Engineer: A methionine on a loop sits in the middle of this site, on a flavodoxin domain-containing protein from Eubacterium. The binder is a three-helix minibinder of 78 residues.

Target sequence: MRILAIYSSKNGTSQFCVEKIKEQLGDALVLCDLNQDPVDLSGYDGYLIGGSIRMGQYPRKLKKLLKKQRDQIRTKPLVFFVNCGFPENMRDYIKGNIPVELAEHASECYCFGGRLDLAILTGTDRMVATAVTRQSNGSGRPAVALKMDQIEACAQKLKAWVEGEGE

Starting binder: MNLKELVEETLKIVKKVNEIVDEEHRAAFEEALSAFDILYYFYRTYDLEEDPGAAKDFYEFFSFFYKTLQRIVEEVES

How do the two meet?

Analyst: The structures and all effects on binding are computed predictions, with nothing measured in an assay. That methionine is the target's M55, and the binder surrounds it with L11, V14, L33, Y40 and F65. The binder's second helix also reaches target R54, F86 and E88, and joins the third helix against a helical stretch around target V128. Each step edits the parent, meaning the best design so far.

Engineer: The first step is D51→N, in the loop after the binder's second helix. How does it fare?

Analyst: It is predicted to be strongly advantageous, and the variant becomes the parent. D51 forms a salt bridge with target R134, whereas the neutral asparagine only grazes that arginine. The contacts do not explain why giving up a charge pair helps.

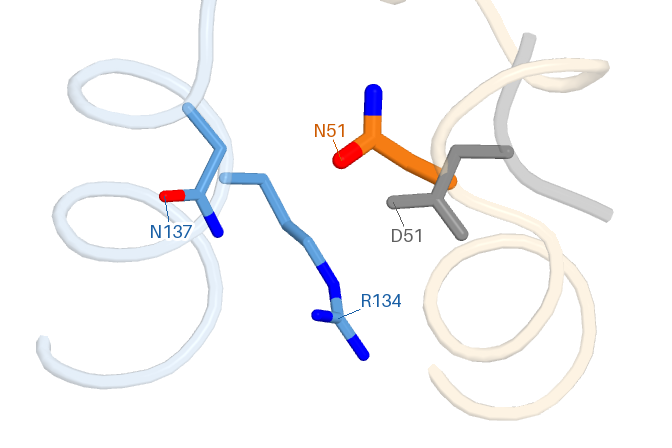
Binder edit D51→N near target R134 and N137, with the old side chain in gray, the new one in orange and target residues in blue. These views use one predicted model apiece and draw its polar contacts as dashes; the text goes by what most predictions agree on, which may be fewer bonds.

Engineer: What about D37→Q, in the second helix?

Analyst: That is predicted to be damaging, so D37 stays. Glutamine still lies against target R54 and hydrogen bonds to the M55 backbone, but no longer packs against M55. Elsewhere, binder F36 gains contact with M55, while binder N18 loses its bond to the backbone of target Y58. The longer, uncharged side chain may hold this target loop in a less suitable position.

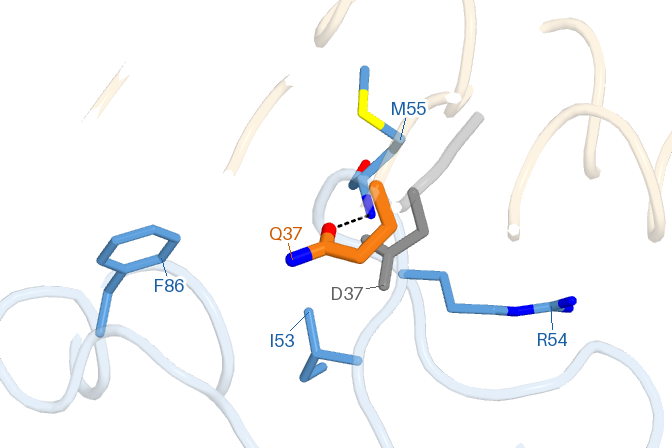
Binder edit D37→Q with target I53, R54, M55 and F86.

Engineer: And F36→S in the second helix, together with A54→V in the third?

Analyst: The pair is predicted to be highly advantageous, and both edits carry forward. F36 only brushes target M55 and M127, while the small serine sits against M55. Binder position 54 trades target R134 for Q135. The whole binder shifts: its T10 meets M55, its N18 backbone bonds to target R60, and its E31 bonds to target T124. Binder R26 escapes the like charge of R60, though some hydrogen bonds to target R54 go. The new seating may account for the gain, but neither edit can be credited alone.

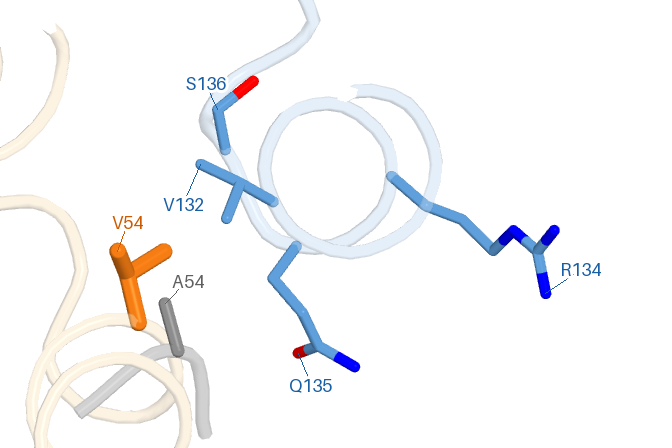
Binder edit A54→V with target V132, R134, Q135 and S136.

Engineer: What comes of D37→W with R44→L, both in the second helix?

Analyst: Together they are predicted to be severely damaging, and neither is kept. In the parent, D37 bonds to the backbone of target M55, while R44 rests on target F86 and pairs with E88. The variant cannot be placed reliably, so its contacts are unknown. Losing those polar interactions to hydrophobic side chains is a plausible cause, with each edit's share unresolved.

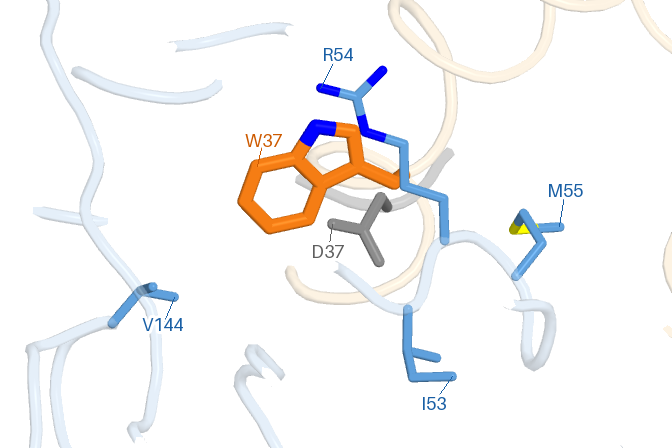
Binder edit D37→W with target I53, R54, M55 and V144.

Engineer: How does F58→L do, in the third helix?

Analyst: Leucine is predicted to be advantageous and joins the parent. Both side chains touch target V132. Around them, binder V54 gains V132, binder F61 gains target V128, and the backbone of binder E50 bonds to target N137, while binder D57 leaves target Q135. A smaller hydrophobic residue may let its neighbours settle closer.

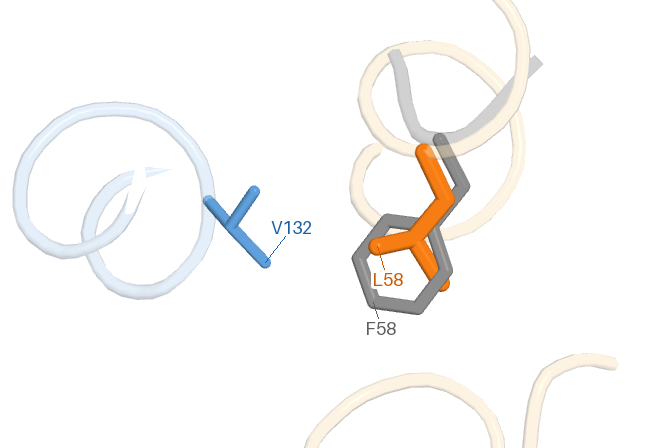
Binder edit F58→L beside target V132.

Engineer: In the first helix, what does L11→F do?

Analyst: It is predicted to be tolerated, with essentially no change, so the parent keeps leucine. The ring maintains contact with target M55 and adds G56. Binder Y40 also bonds to target N89, and binder T45 meets target F86, yet these additions bring no clear benefit.

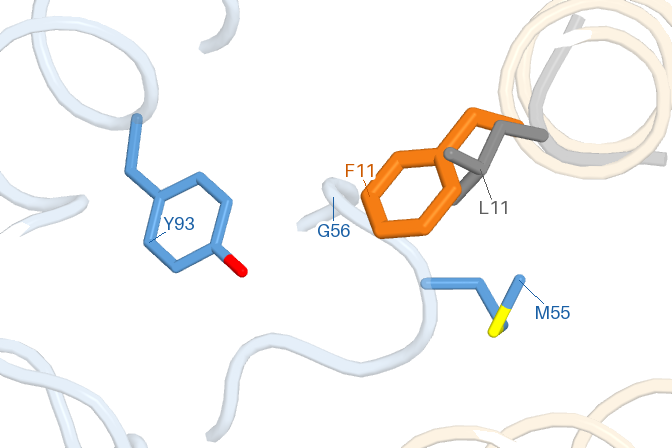
Binder edit L11→F with target M55, G56 and Y93.

Engineer: And N18→W, further along that helix?

Analyst: This edit is predicted to be very damaging and is dropped. N18 bonds through its side chain to the backbone of target Y58, and through its own backbone to target R60. With tryptophan, no dependable arrangement of the complex emerges. A bulky ring probably cannot reproduce the small amide's hydrogen bond.

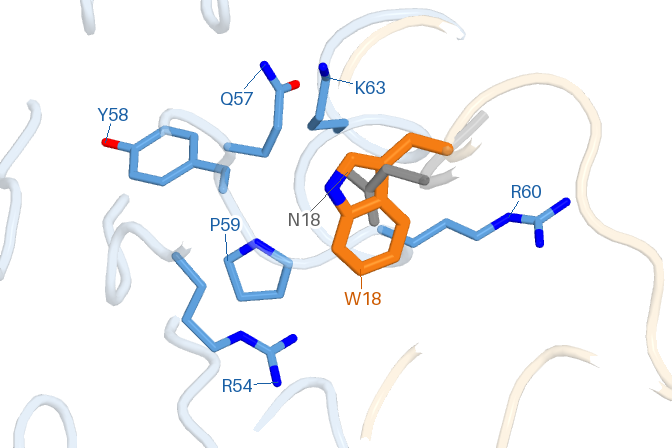
Binder edit N18→W with target Q57, Y58, P59 and R60.

Engineer: What happens with F61→L, in the third helix?

Analyst: The swap is predicted to be tolerated, about level with the parent, which stays. F61 spans target V128, A131 and V132, while leucine reaches only V128. Binder A35 and I38 also pick up V128, perhaps making up the difference.

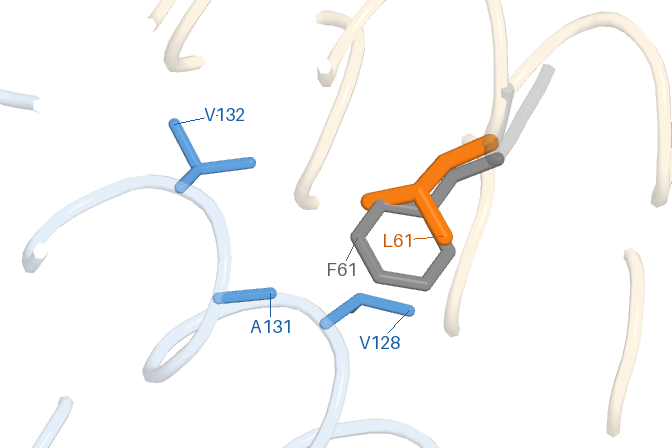
Binder edit F61→L with target V128, A131 and V132.

Engineer: Suppose N18→L in the first helix comes with T45→Q in the second?

Analyst: That combination is predicted to be severely damaging, and the parent stands. N18 bonds to target Y58 and R60, and T45 leans on target R141, but the variant has no trustworthy placement to compare. Leucine's side chain cannot hydrogen bond, which fits the tryptophan result, although T45→Q may also contribute.

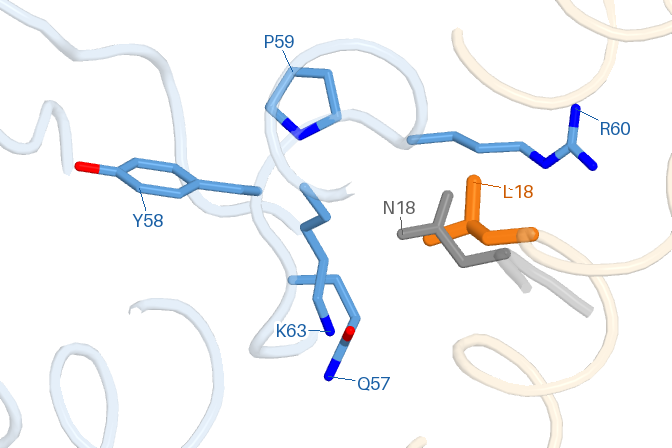
Binder edit N18→L, laid onto the parent's pose, with target Q57, Y58, P59 and R60.

Engineer: How about V14→L with T45→Y, in those same helices?

Analyst: These are predicted to be strongly damaging, so both are discarded. Binder position 14 still touches target M55. The tyrosine leaves target R141 for F86 and V144 and bonds to the G85 backbone. The binder moves, gaining a salt bridge from its E23 to target R60, but its T10 loses M55 and its N18 loses the bonds to Y58 and R60. Either larger side chain could be displacing the first helix.

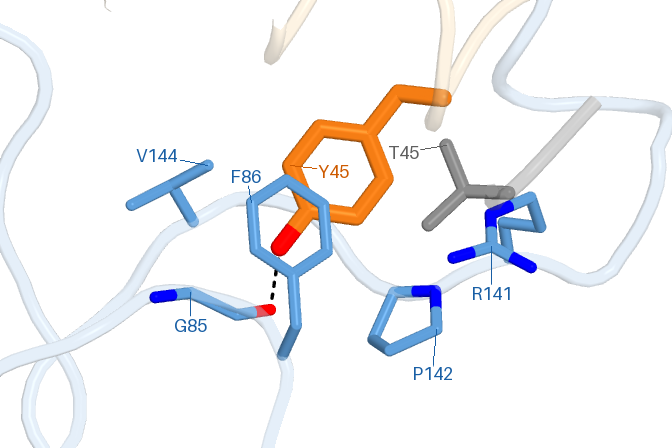
Binder edit T45→Y with target G85, F86, R141 and V144.

Engineer: What is the effect of E30→K, in the second helix?

Analyst: Reversing this charge is predicted to be highly damaging, and glutamate remains. E30 forms a salt bridge with target R54, whereas lysine finds no lasting partner and is probably repelled by that arginine. The bonds from binder N18 to target Y58 and from binder E19 to target R60 also disappear.

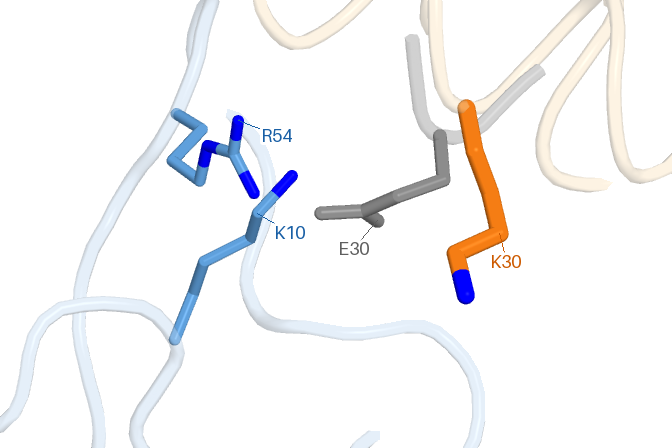
Binder edit E30→K with target K10 and R54.

Engineer: And I38→R in the second helix, with N51→A in the following loop?

Analyst: The step is predicted to be very damaging and is not carried forward. I38 lies against target L121 and D125, and arginine retains only L121. Alanine loses the bond that N51 makes in this parent to the backbone of target N137. The binder shifts, and its N18 bonds break. A charge beside a hydrophobic patch, the lost loop bond, or both could be responsible.

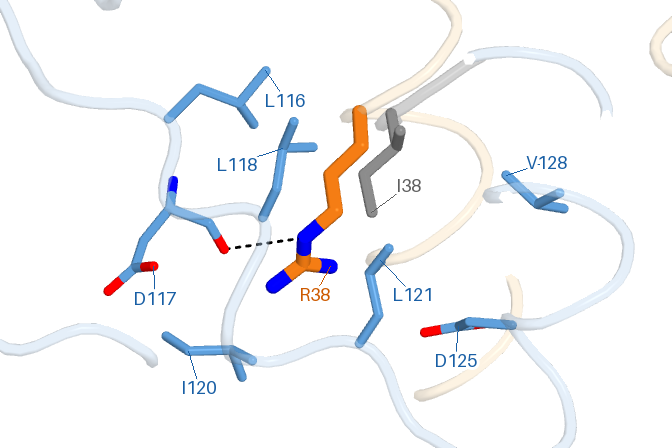
Binder edit I38→R with target L116, L118, L121 and D125.

Engineer: Where does K15→R, in the first helix, come out?

Analyst: It is predicted to be tolerated but neutral, leaving the parent unchanged. Both long, positive side chains rest on target Q57, which may explain the similarity. A new bond from binder N51 to target S139 makes no evident difference.

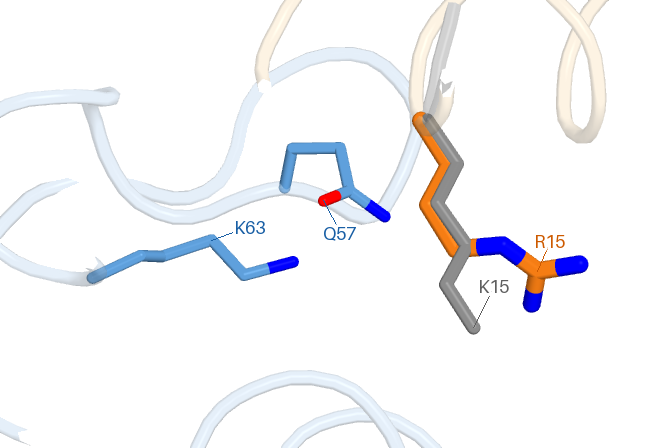
Binder edit K15→R with target Q57 and K63.

Engineer: What about F42→W, in the second helix?

Analyst: Tryptophan is predicted to be severely damaging, so F42 stays. Phenylalanine nestles among target L118, A129, V132 and T133. The larger ring instead meets V128, A131 and V132, while binder L58 loses V132 and binder F65 loses target T124. It seems too big for the original pocket and may push the third helix away.

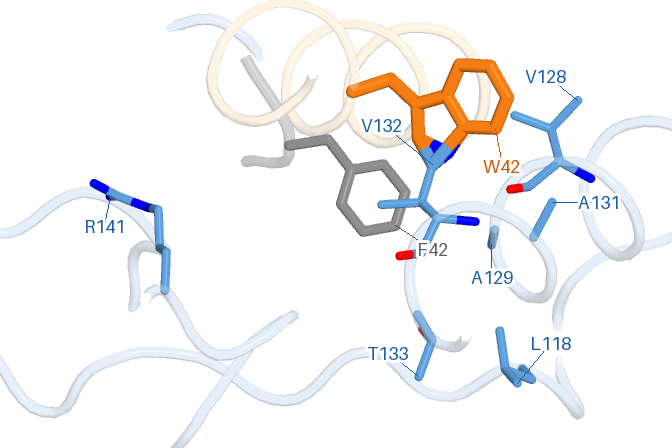
Binder edit F42→W with target L118, V128, A129, A131, V132 and T133.

Engineer: And F42→R at the same position?

Analyst: Arginine too is predicted to be severely damaging and is set aside. The complex is too uncertain for new contacts to be read. The mostly nonpolar pocket by target L118 and V132 probably suits a long, charged side chain poorly, so both shape and hydrophobicity appear to matter.

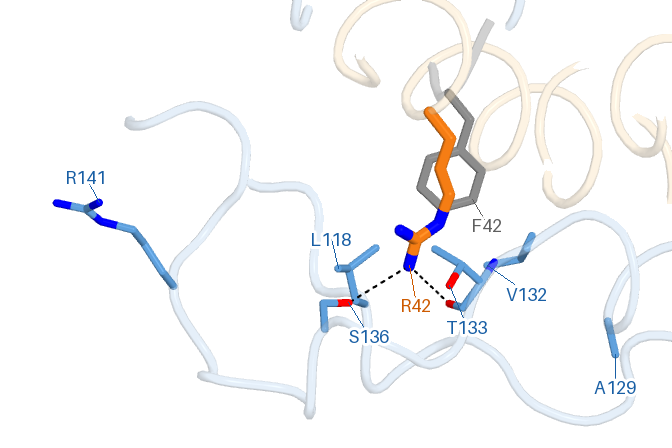
Binder edit F42→R with target L118, A129, V132 and T133.

Engineer: How does E31→H fare, earlier in that helix?

Analyst: It is predicted to be strongly damaging, and the parent holds. E31 both touches and hydrogen bonds to target T124, while histidine merely skims D125. New contacts form, including binder L39 with target V132, but binder T10 loses target M55 and the binder's N18 bonds break. The T124 contact may help keep the binder seated.

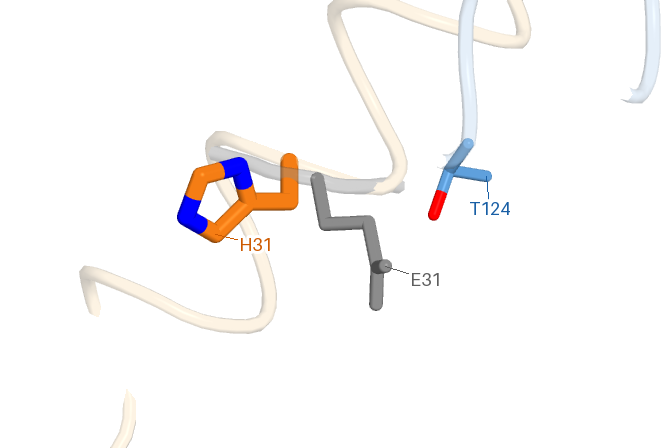
Binder edit E31→H beside target T124.

Engineer: What if the edit is E31→L?

Analyst: Leucine is predicted to be damaging, though less so than histidine, and E31 is retained. It preserves the packing against target T124 but cannot make the hydrogen bond. Taken together, the two variants suggest that packing and bonding each contribute.

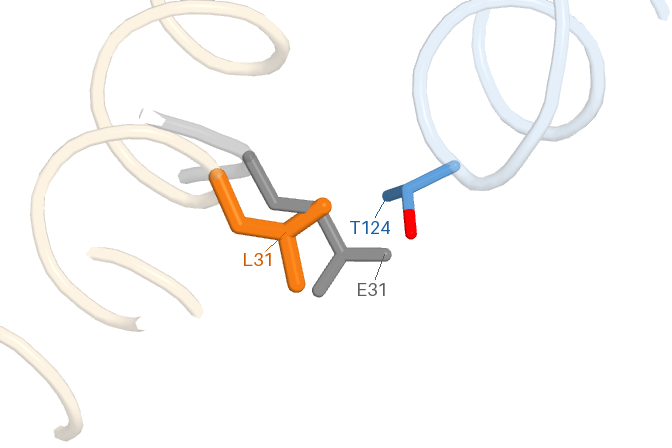
Binder edit E31→L beside target T124.

Engineer: And Y46→N, in the loop after the second helix?

Analyst: That edit is predicted to be highly damaging, so tyrosine stays. Y46 lies against target S136 and R141. Asparagine bonds to S136 but gives up the packing. Despite some new contacts along the second helix, binder T10 leaves target M55, and the backbones of binder N18 and E19 release target R60. A small polar group apparently cannot replace the ring's broad surface.

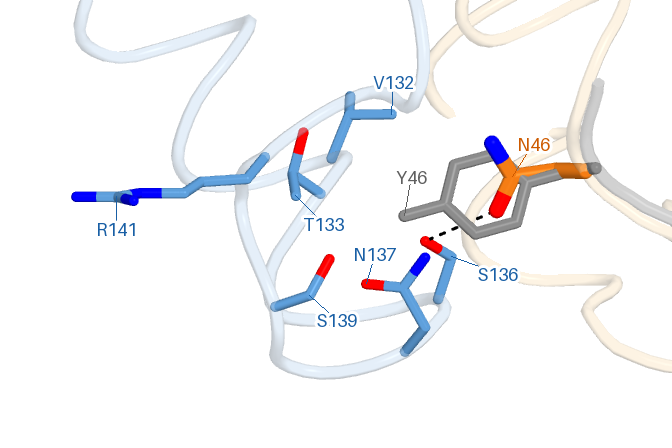
Binder edit Y46→N with target S136, N137, S139 and R141.

Engineer: Which design ranks best overall?

Analyst: The one carrying D51→N, F36→S, A54→V and F58→L. It is predicted to be far better than the start, and its interface is modelled with confidence.

Final binder: MNLKELVEETLKIVKKVNEIVDEEHRAAFEEALSASDILYYFYRTYDLEENPGVAKDLYEFFSFFYKTLQRIVEEVES

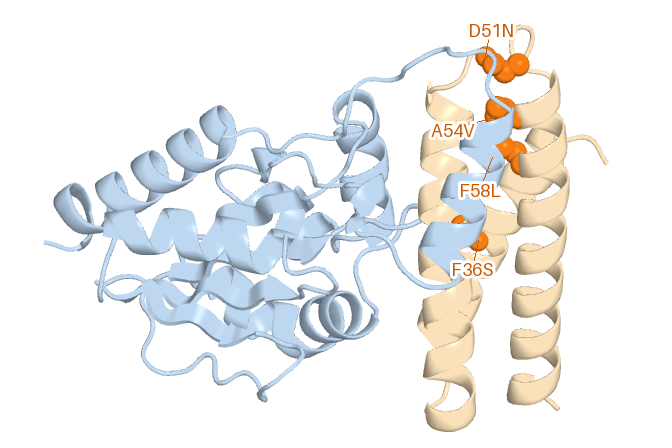
The whole final complex, with the target in pale blue, the binder in pale orange and side chains that differ from the start as orange spheres.

Engineer: So what does this target want from a binder?

Analyst: The predictions favor a largely hydrophobic cradle for target M55, with short polar side chains, binder N18 and D37, bonding to that loop's backbone. They favor glutamate at binder positions 30 and 31, facing target R54 and T124, phenylalanine at 42 in the pocket by target L118, and tyrosine at 46 against target R141. Binder I38 and R44 may matter too, but change only in paired edits.

On the binder, they also prefer neutral asparagine to aspartate at 51, leucine at 58, and S36 with V54 as a pair, while positions 11, 15 and 61 accept similar side chains. They disfavor positive charge opposite target R54, extra bulk or charge at binder position 42, and edits that win new contacts at the cost of the first helix's hold on target Y58 and R60.